# Mutating a minibinder against a Streptomyces DsbA family protein

The target was a DsbA family protein from Streptomyces, or possibly one domain of it.

Target sequence: MSDSTPAAPVVLDVWCDLECPDCHRALGDVRVLRARYGDRVEIRLRHFPLEKHKYAYAAAQAAEEAAVQGQDWPYVEALLARTEDLGKGGEPVLLDVARELGLDAEEFDTALVDGRHLLIVDADQAEGKAIGVTGTPTYVVGDERLDGGKSQEGLRGRIEEIVDRLLAAQD

Starting binder sequence: MLRSKMSPEELEIYDKRKEEMSKKVEEFFKKFGKGVRSKEFLEVAKEAEKILREAVKTGDYEEGLKKIVEYFDKVLSQ

This is the structural model for those sequences.
Amino acid sequence: MSDSTPAAPVVLDVWCDLECPDCHRALGDVRVLRARYGDRVEIRLRHFPLEKHKYAYAAAQAAEEAAVQGQDWPYVEALLARTEDLGKGGEPVLLDVARELGLDAEEFDTALVDGRHLLIVDADQAEGKAIGVTGTPTYVVGDERLDGGKSQEGLRGRIEEIVDRLLAAQD
Amino acid sequence: MLRSKMSPEELEIYDKRKEEMSKKVEEFFKKFGKGVRSKEFLEVAKEAEKILREAVKTGDYEEGLKKIVEYFDKVLSQ
């Protein structure tokens, strides 16, 4: 019998607050990394809503509902492009983005109030704190945690070095 | 859940639930070495969310929180 098994992808966790403008700038790096590595890297959004951002917790729940409806990254991208609007306009902005993407707005509105995503957002935040996340964006790949909130200079290059090493080790 | 739409009683229960869930996530990781996005945790989380949704239907938020904590304690006792 062949014992060939496809290698598991390298997981890159991106810890984000969806009201954080720095997380919007991080999307460029996410796009480049996705294009470079394809399915060899799984890029995951992890929720780390910051206390100073009034709507970040609601935005995290909205992103989870968008994921259930099959449009996680398009929703996150659209929302992060509008962090100032979200901060000023609040929860109605979350629904406007959902409508613009053609999501089921009635189900989306229900999801924002019935608590279906509360536990996973709380759990993400708790894990982030436990592993030392203190700001956003923060990248976790392999055993390394990279703080993108203070400086993003050279950060994608460091991520690429780690990913390349991990992928090479699978050979 | 939107904090601006909650009564003072609902906010108190919500904050208690958040605190208890943080403790259970930490305990789960320490015991099993599995993070929140693991298949194992996600299955536990789905069951806990069913309990929460039933509590919302009946308005018995304190009982719902108690049942969720008991469920996690049962899982963690293995």

All structures and mutational effects described here were predicted by computation, and none was measured experimentally.

## The N-terminal loop and the loop after helix 1

Each step was made from, and compared with, the template, meaning the best design so far. The first was L2→N/R37→Y. In the starting binder, L2 rested against target E91, while R37 formed salt bridges with target E64 and D124 and lay against I120 and the like-charged R46. Predicted affinity was lower. N2 hydrogen-bonded to target E91 and, backbone to backbone, to L112, while Y37 leaned on target R44 and R46. Losing the arginine's salt bridges probably outweighed these gains, although neither mutation was tested alone.

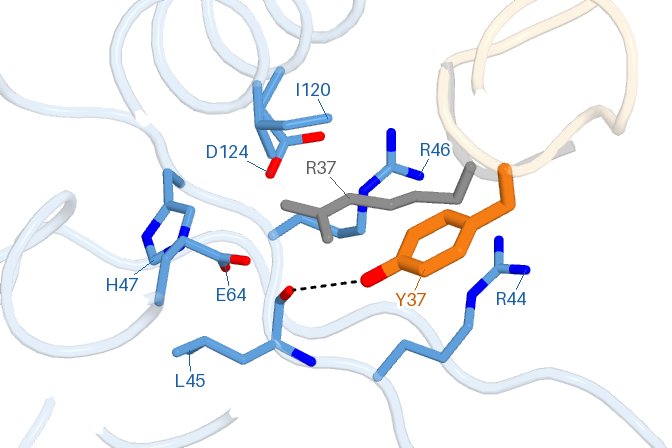
R37→Y, with the old side chain gray, the new one orange and target residues, including R44, R46, E64 and D124, blue. Here and below, any dashes link polar atoms that lie close in one sampled model; a bond that most other predictions lack is treated as absent in the text.

S4→R/R37→V replaced the same arginine along with a serine that only grazed target E91. The pair was predicted to be strongly deleterious. The variant could not be placed reliably on the target, so its contacts were unknown, but valine has no charge with which to pair with target E64 and D124.

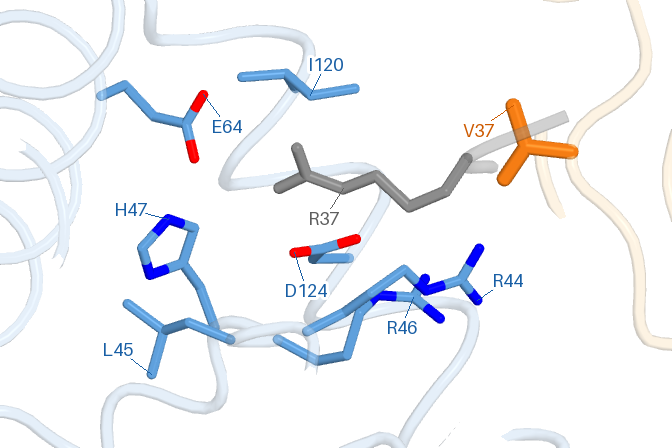
R37→V laid onto the template's pose, near target R46, E64, I120 and D124.

## Helix 1 against target L118 and D122

Y14→F/R17→V changed two binder residues that touched target L118, with R17 also forming a salt bridge to target D122. This variant scored below the template. No dependable binding mode emerged. Removal of the salt bridge was a plausible cause, though the missing tyrosine hydroxyl could also have mattered.

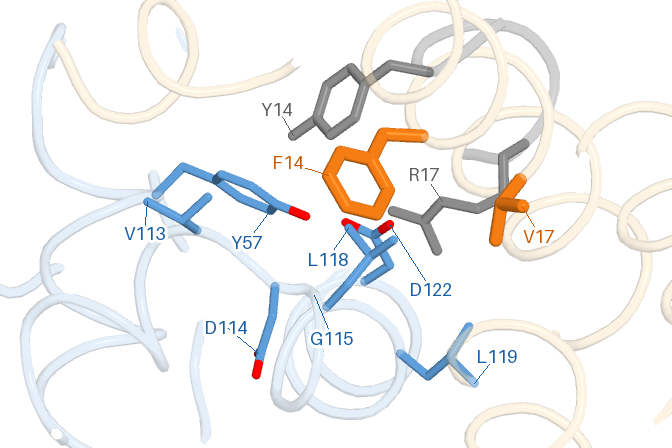
Y14→F/R17→V beside target L118, L119 and D122.

K18→H altered the neighboring lysine, which lay against target D122. It was predicted to diminish binding. The complex was too uncertain to read, but a shorter, mostly uncharged histidine may have been a poorer partner for that aspartate.

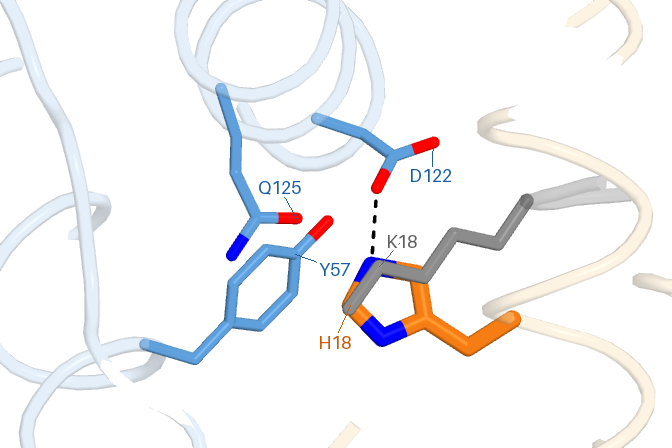
K18→H with target Y57, D122 and Q125.

## Loop residues and F41 of helix 2

In L2→P/G35→A, the leucine had touched target E91 and the glycine had just brushed target E127. The combination was predicted to destabilize the complex. Its contacts could not be assigned. Both mutations restrict the backbone, so either might have distorted its loop.

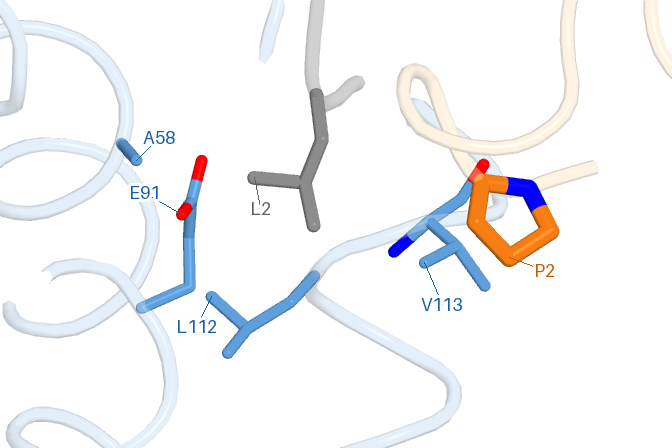
L2→P superimposed on the template's pose, with target A58, E91, L112 and V113.

G35→N changed only that glycine at the edge of target E127. Predicted affinity was much lower, and the binder had no well-defined placement. So slight a contact could hardly explain the loss. Glycine may have allowed a turn that positioned binder V36 and R37, which would also fit the alanine result.

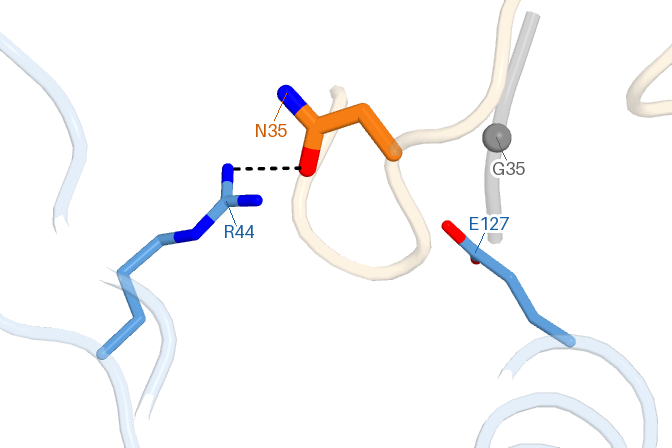
G35→N near target R44 and E127.

Next came M1→E/F41→Y. Binder M1 touched target L118 and made a backbone hydrogen bond to Q61, while F41 sat on target L119 and A123. The step was predicted to be deleterious. There was no trustworthy model to inspect, but both mutations added polarity at hydrophobic contacts, where shedding water could have been costly.

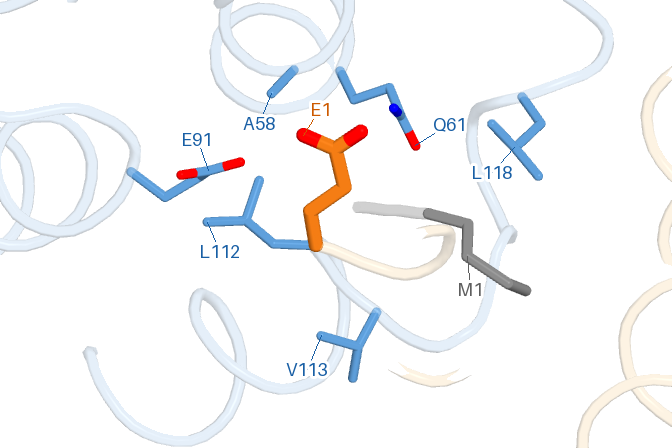
M1→E overlaid on the template's pose, among target Q61, E91, L112 and L118.

## Helices 1 and 2 and the loop between them

F29→I replaced a helix 1 phenylalanine that had no consistent contact with the target. It was predicted to boost binding greatly, and this variant became the template. I29 lay against target E127. Elsewhere, binder L52 reached target L118, while F41 lost touch with target L119. The smaller, branched side chain probably fitted this edge better and let the helices settle differently on the target.

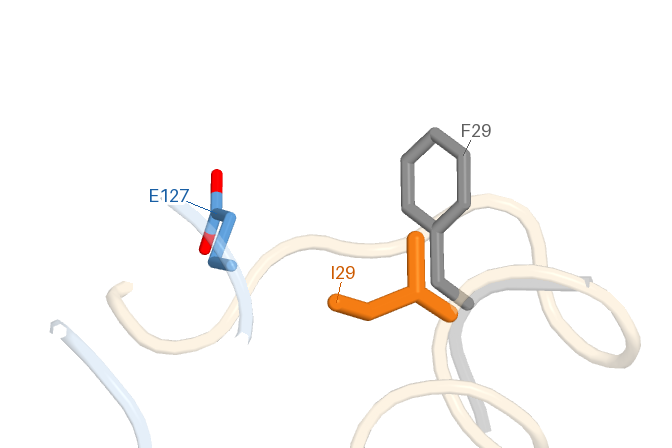
F29→I next to target E127.

R37→H/A45→M changed the arginine that bridged target E64 and D124, together with a helix 2 alanine in marginal contact with target L119. The variant scored far below the new template. H37 touched target R44 and R46 and hydrogen-bonded to R46 and D124, and M45 reached target L119, but the salt bridges were gone, as was the contact of binder E49 with target R116. Every variant lacking R37 had fared poorly, suggesting that its charge and reach mattered, though each carried a second mutation.

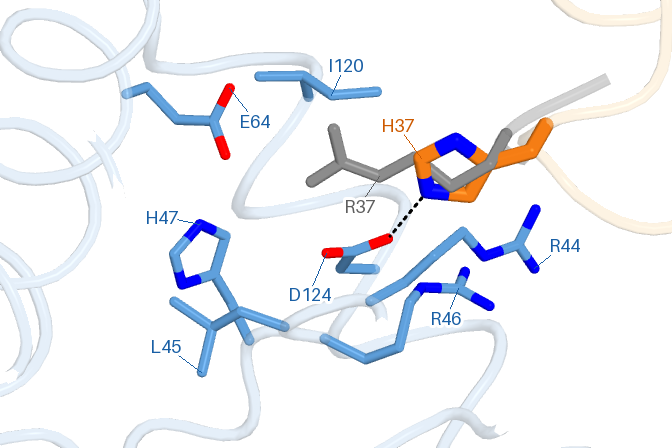
R37→H among target R44, R46, E64 and D124.

E49→Q removed the charge from a helix 2 residue lying against target R116. The mutation was predicted to be neutral and was not kept. Q49 only skimmed target R116, L119 and I120, so the glutamate's charge had apparently contributed little in this template.

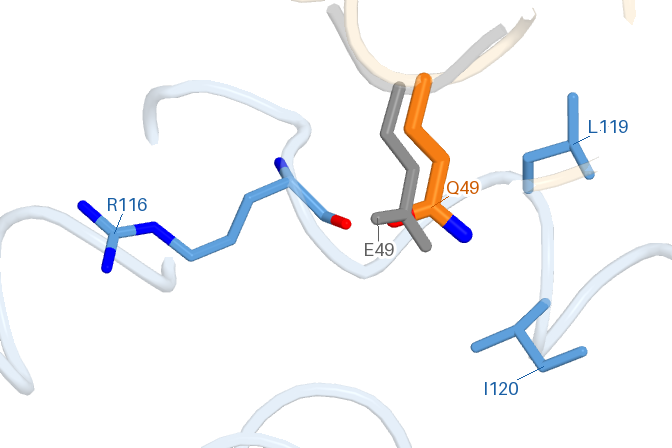
E49→Q with target R116, L119 and I120.

E26→M/R53→D involved both helices. Binder E26 scarcely reached target A130, while R53 formed a salt bridge with target D114 and pressed against the like-charged R116. Predicted affinity was lower than the template's. M26 made fuller contact with target A130, but D53 found no lasting partner, and binder L52 came away from target G115 and L118. An aspartate may have been repelled by target D114, loosening this part of helix 2.

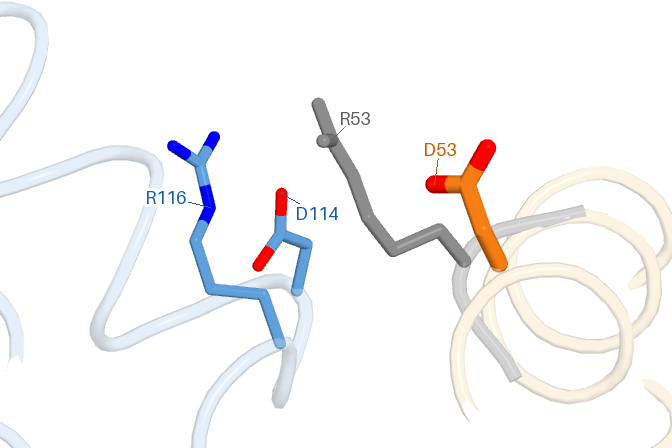
R53→D beside target D114 and R116.

I29→N exchanged the isoleucine resting on target E127 for a polar residue of similar size. It was predicted to destabilize the complex severely. No reliable arrangement of the two chains was found. Taken with the phenylalanine result, this suggested that being smaller was not enough, and that position 29 needed a side chain both compact and hydrophobic.

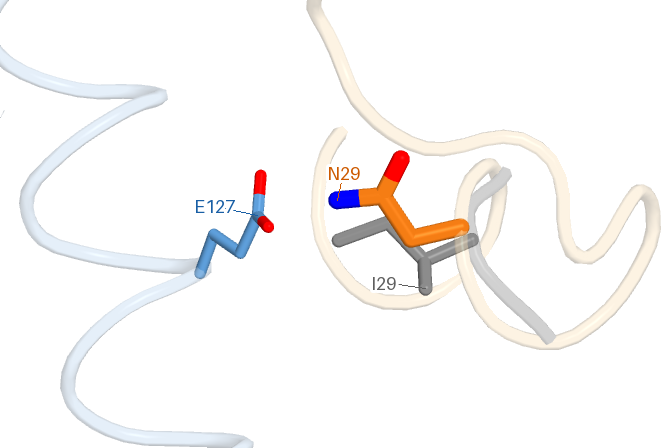
I29→N laid onto the template's pose at target E127.

## The N terminus and helix 1 around target L118

M1→Q/L2→F changed the binder's first two residues. In the template, M1 touched target G115 and L118 and made backbone hydrogen bonds to Q61 and L112, while L2 contacted target E91 and V113. The pair was predicted to diminish binding. The two positions roughly traded partners, with Q1 on target E91 and F2 on target L118, and the backbone hydrogen bonds disappeared. The hydrophobic patch may have drawn in the phenylalanine once methionine was gone, pulling the loop out of register.

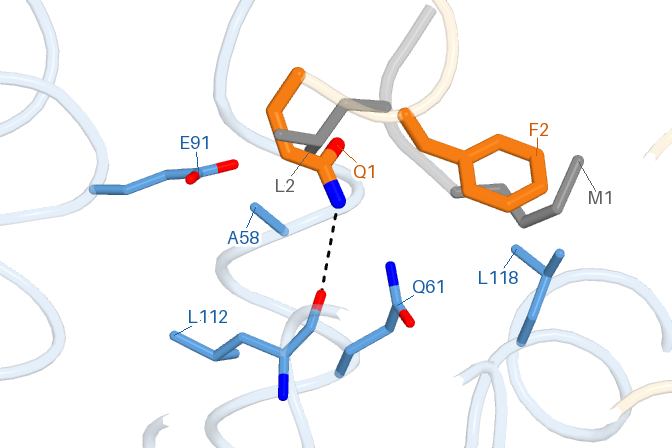
M1→Q/L2→F, with the old binder laid onto the new pose, near target Q61, E91, L112 and L118.

Y14→W/K18→F put new aromatic side chains on helix 1. Y14 had touched target L118, while K18 now hydrogen-bonded to target Y57 and Q125 and lay against Y57 and D122. Predicted affinity was essentially unchanged, and the template was retained. W14 stayed on target L118, F18 spread across target D122, Q125 and K129, and binder A45 and A48 met target L119. The added packing may have offset the lost hydrogen bonds, as the smaller, more polar histidine had perhaps been unable to do.

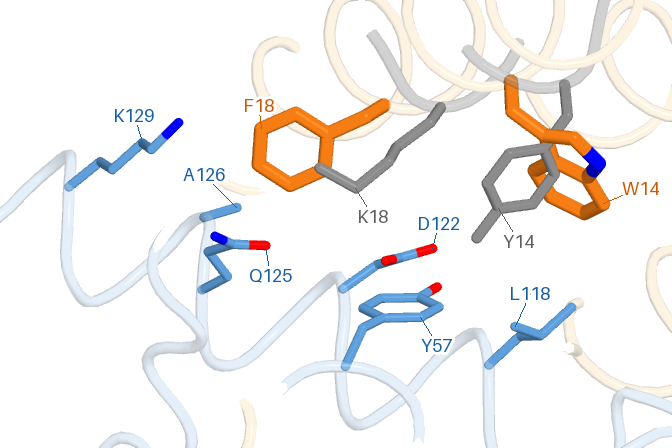
Y14→W/K18→F with target Y57, L118, D122, Q125 and K129.

## The rim near target A126, D114 and E91

In S22→D/R53→V, the helix 1 serine had lightly touched target A126, and the arginine had paired with target D114 while crowding R116. The step was predicted to be beneficial, and both mutations entered the template. D22 sat against target A126, and V53 against target D114 and R116. Binder F41 and E49 gained contact with target L119, and E49 hydrogen-bonded to the backbone of target I120. An uncharged valine may have avoided both arginine's repulsion from R116 and aspartate's from D114, but its effect could not be separated from that of D22.

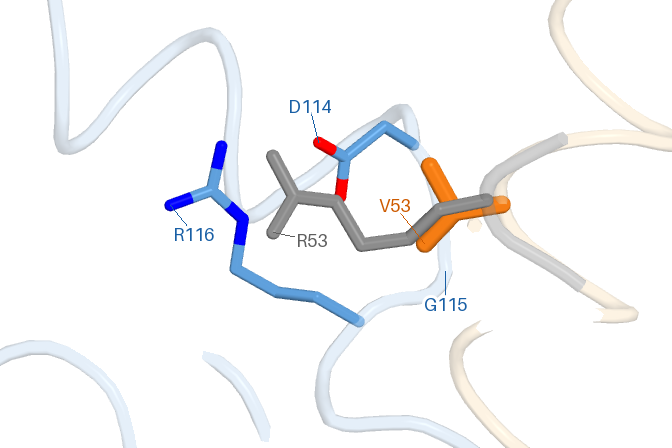
R53→V beside target D114, G115 and R116.

S4→N replaced a loop serine that by now hydrogen-bonded to target E91. The variant scored about level with the template and was not carried forward. N4 touched target K54 instead, apparently exchanging one peripheral contact for another of similar worth.

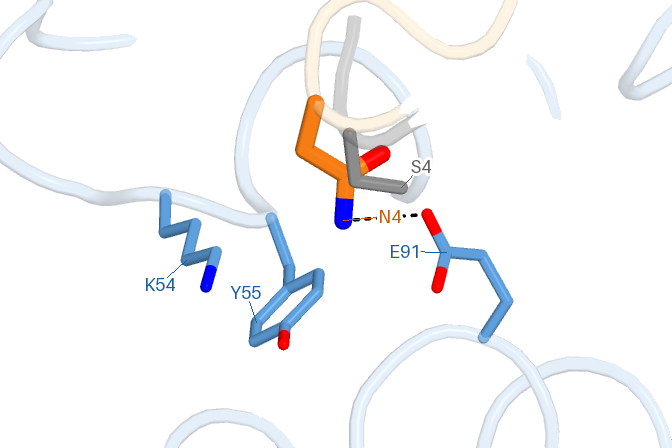
S4→N with target K54, Y55 and E91.

## The interface as a whole

The best design carried S22→D/F29→I/R53→V. Its interface was modelled with confidence, and its predicted affinity was much higher than that of the starting binder.

Final binder sequence: MLRSKMSPEELEIYDKRKEEMDKKVEEFIKKFGKGVRSKEFLEVAKEAEKILVEAVKTGDYEEGLKKIVEYFDKVLSQ

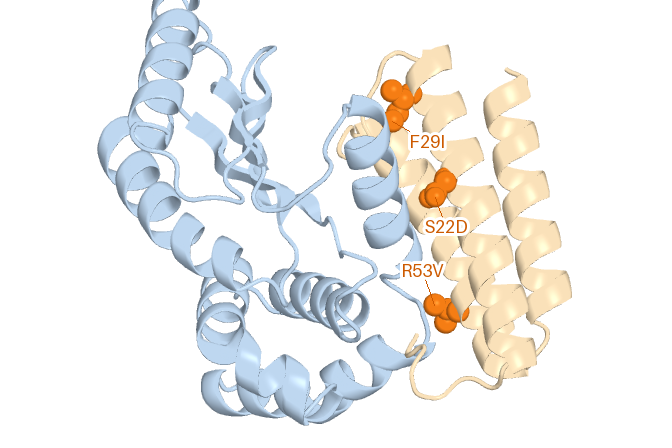
The final complex, with the target pale blue, the binder pale orange and the side chains that differ from the start as orange spheres.

The predictions favored a binder that covered target L118, L119, I120 and A123 with largely hydrophobic side chains, here M1, Y14, M21, V25, V36, F41, L42, L52 and F72. Around that patch, they favored long, positive side chains facing the target's acids: R37 at E64 and D124, and R17 and K18 at D122. Phenylalanine at binder position 18 was tolerated alongside tryptophan at 14, as were amides at 4 and 49.

The clearest preferences, each isolated by a single mutation, were for a compact hydrophobic residue at binder position 29 and for glycine at 35, both near target E127. Valine at 53, facing the target's oppositely charged D114 and R116, was favored together with aspartate at 22. The predictions argued against phenylalanine or asparagine at 29, asparagine at 35 and histidine at 18. On the weaker evidence of paired mutations, they also discouraged replacing binder R37 or R17, placing an acid at 53, or disturbing M1 and L2.